Engineer: The target is the sulfurtransferase-like selenium metabolism protein YedF, from Bacteroidota.

Target sequence: MQRNTLIQITKNGMGTGSEELGLQLITNYFKLLDADGRTPKIIVFYNAGVKLICENSPALEALQNLSKKGVQLLACKTCLDYFSLADKIKVGTVGSMPDIITLQADADKVINL

Starting binder: GYRTLLYRFLKKYLPKKLVRRVMILFPRLVDSPYELVKKMTRYVKIIKNNNDKLDKKVAKVLESFLEIIEKIIA

Predicted starting complex, target first:
Amino acid sequence: MQRNTLIQITKNGMGTGSEELGLQLITNYFKLLDADGRTPKIIVFYNAGVKLICENSPALEALQNLSKKGVQLLACKTCLDYFSLADKIKVGTVGSMPDIITLQADADKVINL
Amino acid sequence: GYRTLLYRFLKKYLPKKLVRRVMILFPRLVDSPYELVKKMTRYVKIIKNNNDKLDKKVAKVLESFLEIIEKIIA
């Protein structure tokens, strides 16, 4: 994976379709990404994707492992507020849409899931 | 380097969570202090236009930092 790769997570899952399958897919994606070791510089979360860094997310263990390896995790404040999750965050840093714009502009590669 | 100077400056004026947020945007400064000023000026312009009290507070602190750095590189 390129050094300055940004992965953006736009929903509580991976792809459009079944919510249950989508959640299983993104959870497994993070687990395999951690195991493979070719990690991005940063993962950003907005819209319903912010649920993945909050309590009760099945992805928390994998995201915590990625964070321990130096992967930055940044979630949209407006999105967390909308879902009433601001006090439920278990991993990552809270930022705003200007932060996401800046990070996207600086990235060498952006992967949208 | 300039990243350490930024960190020390931010710690004086912002809570830990906001410092961490800003430092994500400026992780390493391999370029000249001119590139730091350019990137930070663009960021400040964006966050000043966001209707958010914390973004406005961050903007004010970063404007003060920019004044210091611009004097150093003049």
């Amino acid at each position: 994976m390129q050094r300055n790769t940004l992965i953006q997570i736009t929903k509580n899952g991976m792809g459009t379709g079944s919510e249950e399958l989508g959640l299983q897919l993104i959870t497994n994606y993070f687990k395999l990404l951690d195991a493979d070791g070719r990690t991005p510089k940063i993962i950003v979360f907005y819209n319903a994707g912010v649920k993945l860094i909050c309590e009760n997310s099945p992805a928390l263990e994998a995201l915590q492992n990625l964070s321990k390896k130096g992967v930055q995790l940044l979630a949209c404040k407006t999105c967390l507020d909308y879902f009433s999750l601001a006090d439920k965050i278990k991993v990552g840093t809270v930022g705003s849409m200007p932060d996401i714009i800046t990070l996207q502009a600086d990235a060498d590669k952006v992967i949208n899931l | 380097g300039y990243r350490t100077l930024l960190y020390r400056f931010l710690k004086k004026y912002l809570p830990k969570k906001l410092v961490r947020r800003v430092m994500i945007l400026f992780p390493r400064l391999v370029d000249s202090p001119y590139e730091l000023v350019k990137k930070m000026t663009r960021y400040v312009k964006i966050i000043k236009n966001n209707n958010d009290k914390l973004d406005k507070k961050v903007a004010k602190v970063l404007e003060s930092f920019l004044e210091i750095i611009e004097k150093i590189i003049a």

Analyst: All structures and effects of substitutions here are inferred from predictions, not measured.

Engineer: What does Asn50→Met do to the binder?

Analyst: Computed binding goes down. Asn50 sits in a loop against the target's Pro98. The methionine mutant has no reliable placement, so its contacts can't tell us why. The starting binder remains the working design.

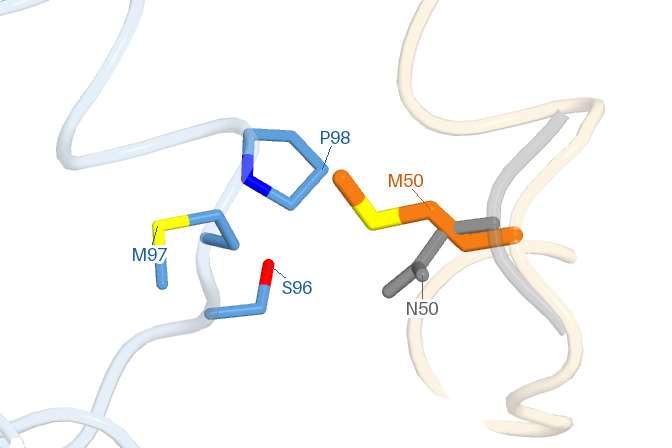
Asn50→Met overlaid on the earlier pose, with the old side chain gray, the new one orange, and target Ser96, Met97 and Pro98 blue. These views use one predicted model apiece and draw its polar contacts as dashes; some don't hold up in repeat predictions, and the text doesn't count them.

Engineer: How about Asp55→Leu, in the binder's fourth helix?

Analyst: Predicted affinity decreases. Asp55 hydrogen-bonds to the target's Ser96, which a leucine side chain cannot do. That loss is a plausible cause, though the mutant's position is uncertain.

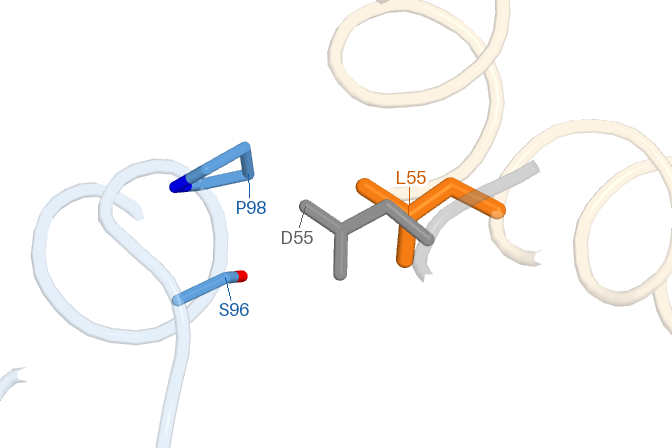
Asp55→Leu beside target Ser96 and Pro98.

Engineer: And Ile47→Val together with Asn50→Trp?

Analyst: The pair comes out behind in the prediction. Both original residues rest against the target's Pro98, and no dependable arrangement emerges once one shrinks and the other grows. Either could be responsible.

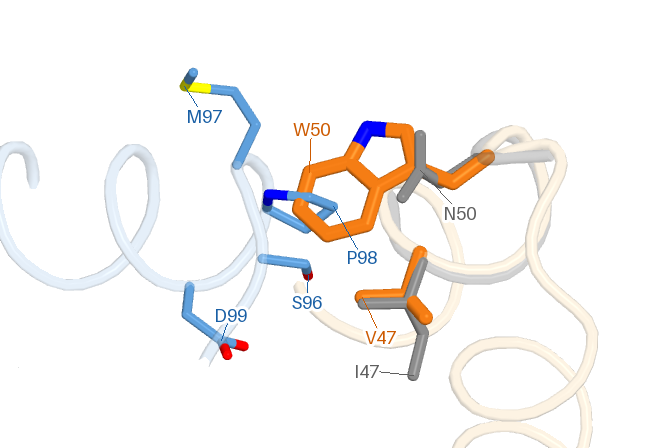
Ile47→Val and Asn50→Trp overlaid on the earlier pose, near target Ser96 through Asp99.

Engineer: What about Ile47→Leu alone?

Analyst: Computed binding goes up, and Leu47 enters the working design. This third-helix position still meets the target's Pro98, while the binder's Ile46 now reaches target Ile101. Moving the side chain's branch away from the backbone may let the helix settle more snugly.

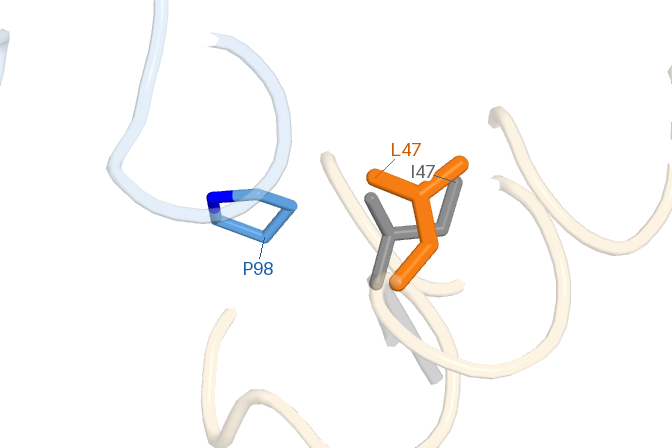
Ile47→Leu beside target Pro98.

Engineer: Suppose the binder takes Leu25→Arg and Leu29→Pro.

Analyst: Predicted affinity decreases sharply. Leu25, in the second helix, lies against target Asp99, Thr102 and Leu103, while the loop residue Leu29 only grazes target Arg3. The mutant can't be placed reliably. A long charged side chain could spoil the packing, or proline could distort the loop.

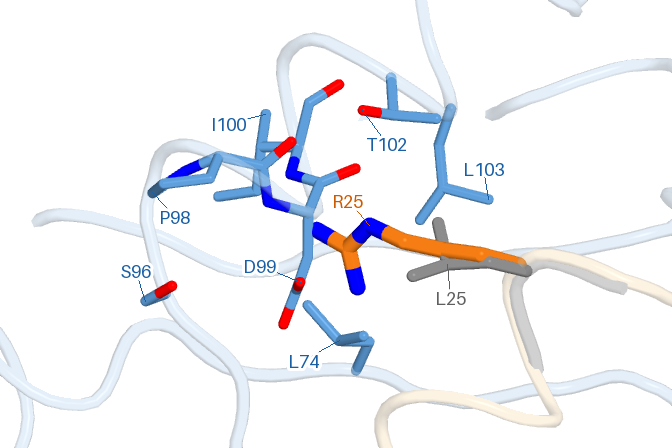
Leu25→Arg overlaid on the earlier pose, with target residues including Asp99, Thr102 and Leu103.

Engineer: How does Leu25→Val fare with Lys39→Asn?

Analyst: It comes out far behind in the prediction, with no trustworthy complex. Valine may be too short to fill leucine's place, and asparagine gives up the charge behind Lys39's salt bridge to target Asp106. The effects can't be separated.

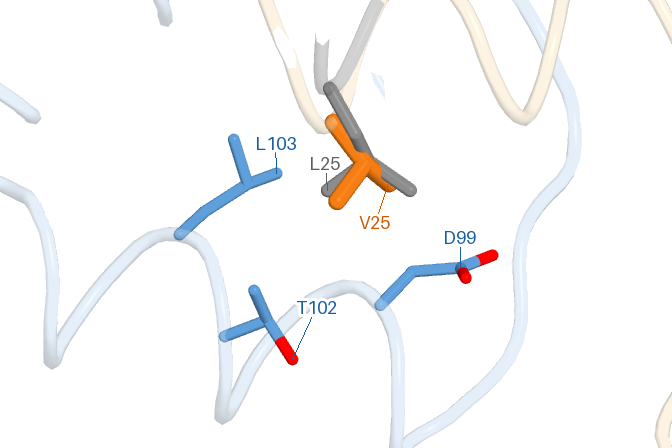
Leu25→Val beside target Asp99, Thr102 and Leu103.

Engineer: What happens with Lys39→Ile and Tyr43→Arg in the third helix?

Analyst: Computed binding goes down a long way. Lys39 pairs with target Asp106, while Tyr43 lies across target Pro98, Asp99 and Thr102 and hydrogen-bonds to Asp99. The new contacts are unresolved, but losing the salt bridge, the aromatic ring or both could explain the drop.

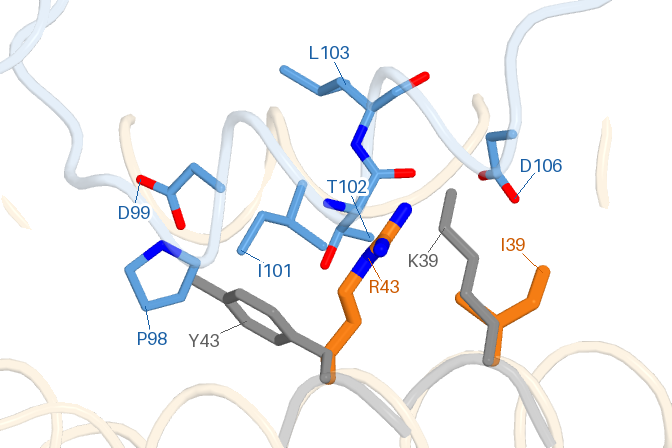
Lys39→Ile and Tyr43→Arg overlaid on the earlier pose, near target Pro98, Asp99, Thr102 and Asp106.

Engineer: In that same helix, what about Val37→Phe with Leu47→Ile?

Analyst: There is a large decrease in predicted affinity, and the binder's placement becomes uncertain. Isoleucine undoes the earlier substitution beside target Pro98. Val37 has no stable contact with the target, so any added cost of phenylalanine may come from crowding within the binder.

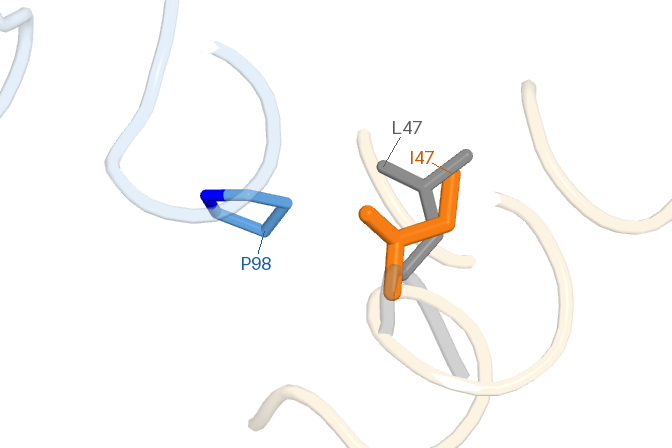
Leu47→Ile overlaid on the earlier pose, beside target Pro98.

Engineer: And Leu54→Met with Asp55→Gly, in the fourth helix?

Analyst: That mutant lands far behind in the prediction. Leu54 only brushes target Lys77, whereas Asp55 supplies the hydrogen bond to target Ser96. Glycine removes that side chain and may loosen the helix, but there is no clear bound arrangement, and methionine could contribute too.

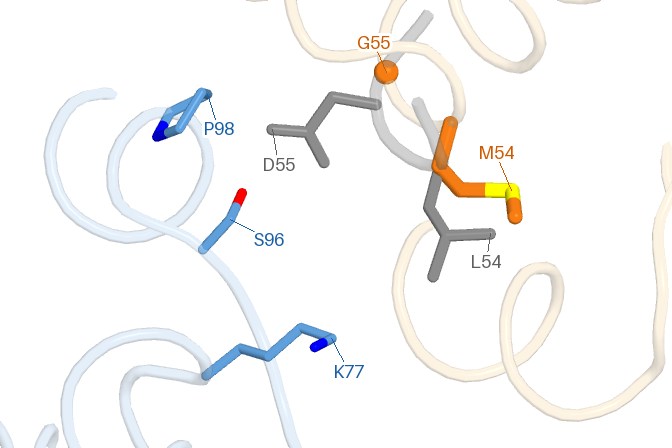
Leu54→Met and Asp55→Gly with target Lys77, Ser96 and Pro98.

Engineer: What does Leu54→Asp do?

Analyst: Predicted affinity increases. The glancing contact with target Lys77 becomes a salt bridge, alongside the one from the binder's Asp52. A carboxylate likely suits that positive charge better than a hydrocarbon does. The working design now carries Leu47 and Asp54.

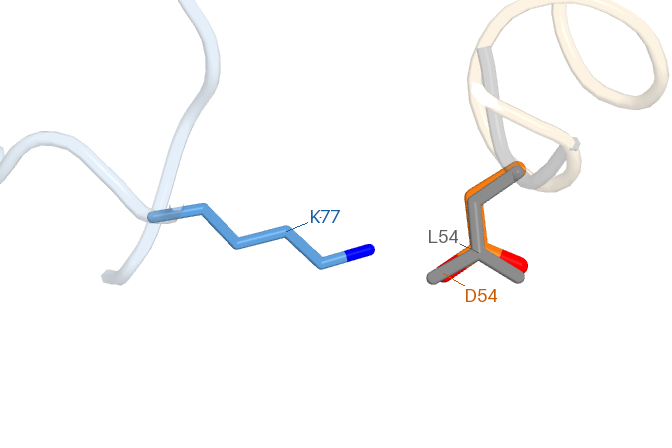
Leu54→Asp beside target Lys77.

Engineer: How does Leu25→Arg behave on its own?

Analyst: Computed binding goes down steeply, so arginine does harm even without Pro29. Leucine's fit against target Asp99, Thr102 and Leu103 gives way to an unresolved complex. Despite the nearby aspartate, the spot seems to suit a long, charged side chain poorly.

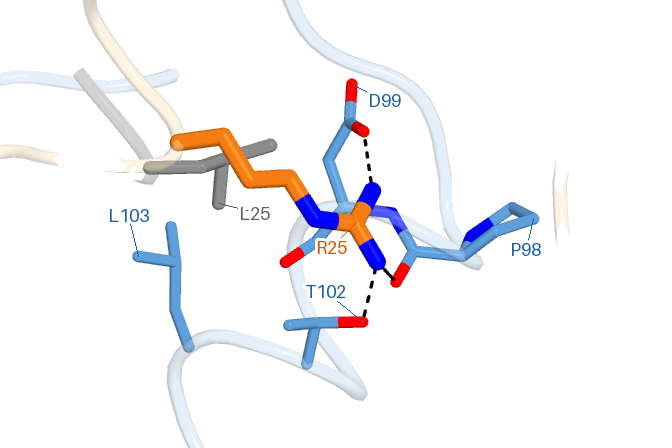
Leu25→Arg with target Pro98, Asp99, Thr102 and Leu103.

Engineer: What about Ile46→Leu, in the third helix?

Analyst: It comes out ahead in the prediction and joins the working design. Both side chains touch target Pro98 and Ile101, so the contacts alone don't explain the gain. Leucine's shape or its greater preference for helices may help.

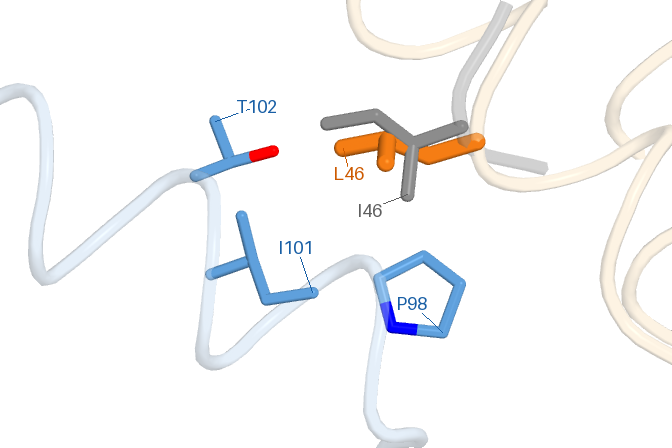
Ile46→Leu with target Pro98, Ile101 and Thr102.

Engineer: And Lys38→Arg, in the same helix?

Analyst: Predicted affinity is essentially unchanged. Neither side chain engages the target consistently, and the charge is conserved. The working design keeps Lys38.

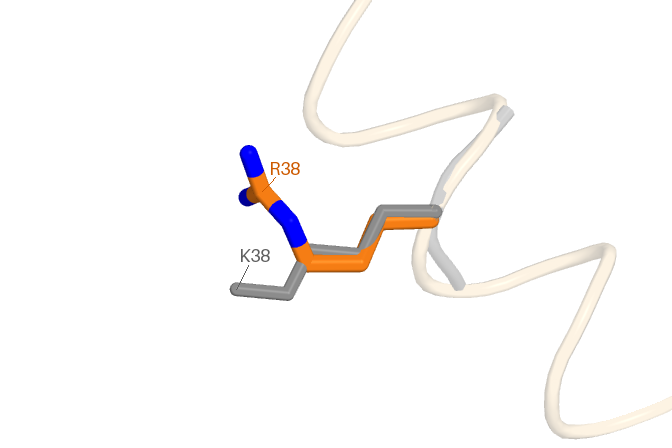
Lys38→Arg, with no target residue near enough to draw.

Engineer: What comes of Leu29→Gly with Val58→Ile?

Analyst: Computed binding goes up, and both pass into the working design. Neither the loop position 29 nor the fourth-helix position 58 holds a lasting target contact, before or after. A freer loop or better internal packing is possible, but neither substitution can be credited alone.

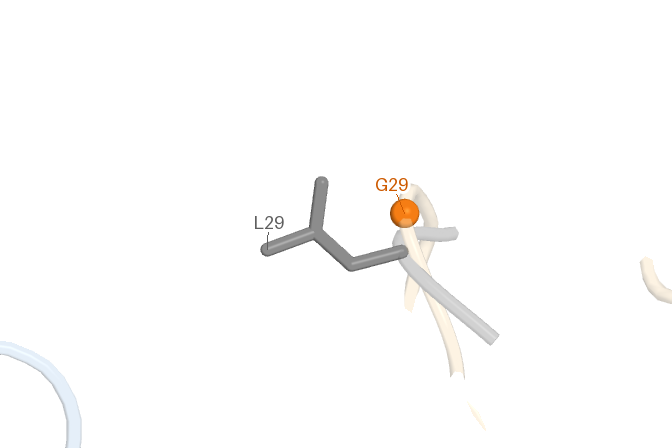
Leu29→Gly, with no target residue within drawing range.

Engineer: How about Asp55→Arg?

Analyst: Predicted affinity decreases greatly. Arginine leans on target Pro98 in place of the hydrogen bond to target Ser96. Elsewhere, the binder's Arg21, Asn50 and Asp52 lose their contacts with target Thr93, Pro98 and Lys77, respectively. The longer, oppositely charged side chain seems to disturb the wider interface.

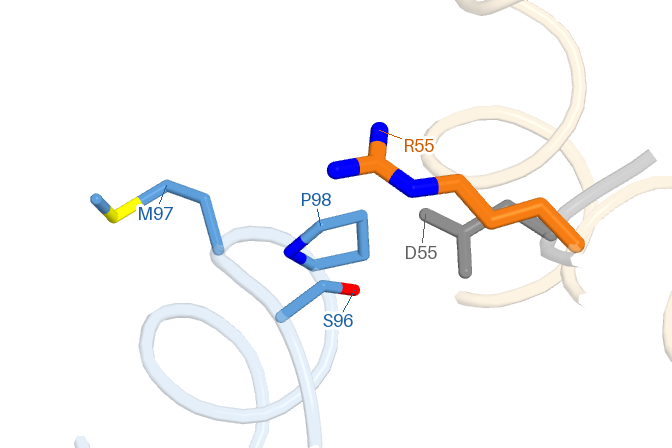
Asp55→Arg with target Ser96, Met97 and Pro98.

Engineer: And Leu25→His?

Analyst: It comes out about level in the prediction, so Leu25 stays. Histidine keeps the contacts with target Asp99, Thr102 and Leu103 and adds a hydrogen bond to Asp99, while the binder's Arg21 loses touch with target Thr93. A compact, largely neutral ring apparently fits where arginine doesn't.

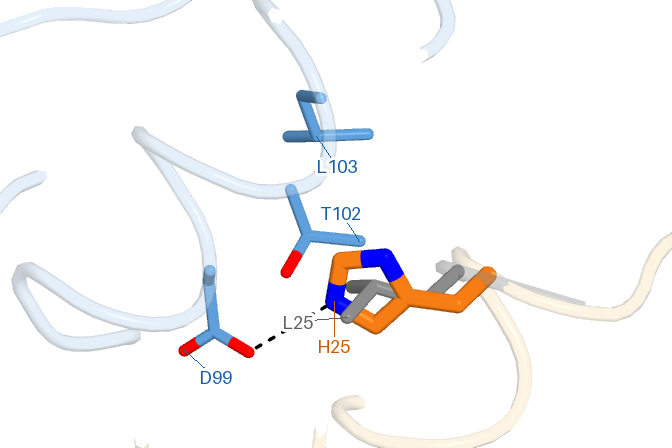
Leu25→His with target Asp99, Thr102 and Leu103.

Engineer: What does Leu46→Tyr do?

Analyst: Computed binding goes down, and Leu46 stays. Tyrosine meets the same target residues, Pro98 and Ile101, so no lost contact accounts for it. Its larger, rigid ring may fit that nonpolar patch less well.

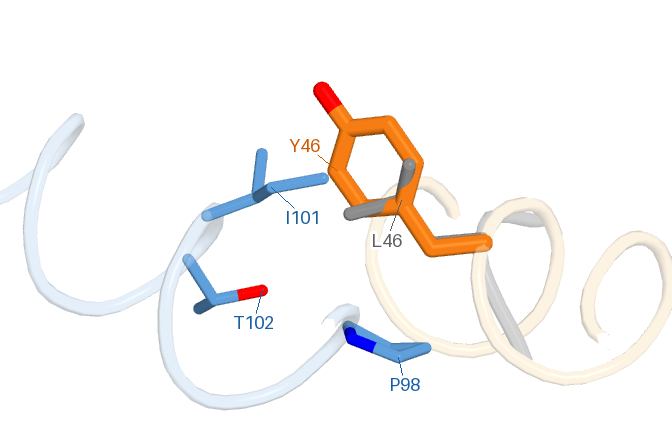
Leu46→Tyr with target Pro98, Ile101 and Thr102.

Engineer: What about Arg21→Gln with Leu47→Trp?

Analyst: The prediction puts it far behind. Arg21, in the second helix, runs along target Thr93, Val94 and Gly95, hydrogen-bonds to Ser96 and forms a salt bridge with Asp99. Glutamine lacks that reach and charge, and tryptophan may crowd target Pro98. The mutant has no credible placement, and either substitution could be at fault.

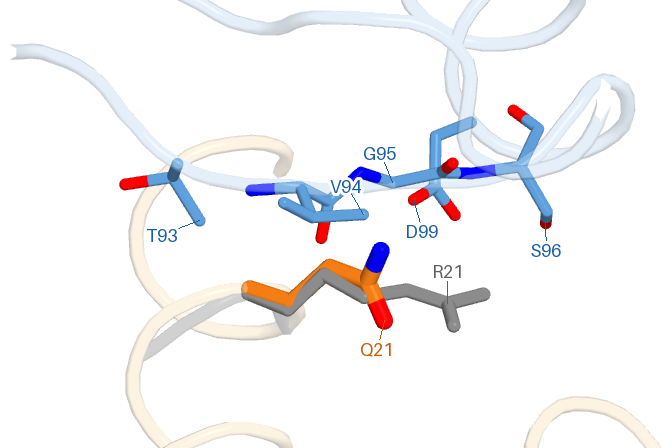
Arg21→Gln overlaid on the earlier pose, with target Thr93 through Ser96 and Asp99.

Engineer: Which design is best overall?

Analyst: The working design with Leu29→Gly, Ile46→Leu, Ile47→Leu, Leu54→Asp and Val58→Ile. Its computed binding is far above the starting binder's, and its interface is predicted with confidence.

Final binder: GYRTLLYRFLKKYLPKKLVRRVMILFPRGVDSPYELVKKMTRYVKLLKNNNDKDDKKIAKVLESFLEIIEKIIA

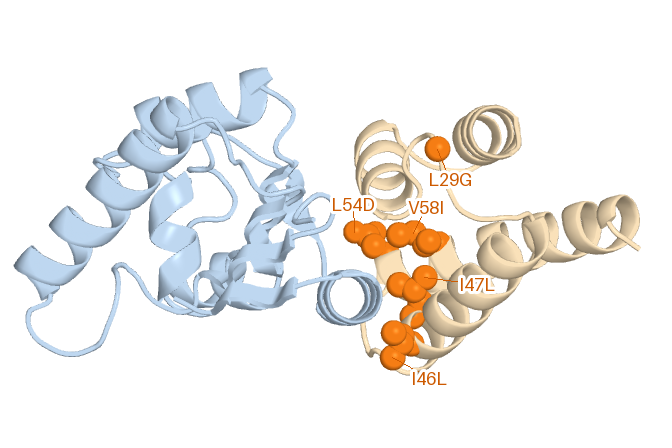
The whole final complex, with the target pale blue, the binder pale orange and side chains that differ from the start as orange spheres.

Engineer: So what does this target want from a binder?

Analyst: The predictions favor medium-sized nonpolar side chains around target Pro98 and Ile101, with leucine ahead of isoleucine at binder positions 46 and 47. Binder position 25, against target Asp99, Thr102 and Leu103, takes leucine or histidine about equally well.

Around that packing, they favor matched polar partners: binder Asp52 and Asp54 for target Lys77, and binder Asp55 for target Ser96. The best design also keeps Arg21 and Tyr43 on target Asp99, and Lys39 on target Asp106, though those binder residues change only in paired substitutions, so their individual worth is uncertain. Away from the interface, binder Gly29 and Ile58 are favored as a pair.

In the binder, the predictions argue against arginine at 25, leucine or arginine at 55, tyrosine at 46 and methionine at 50. Tryptophan at 47 or 50 is also suspect, though neither appears alone.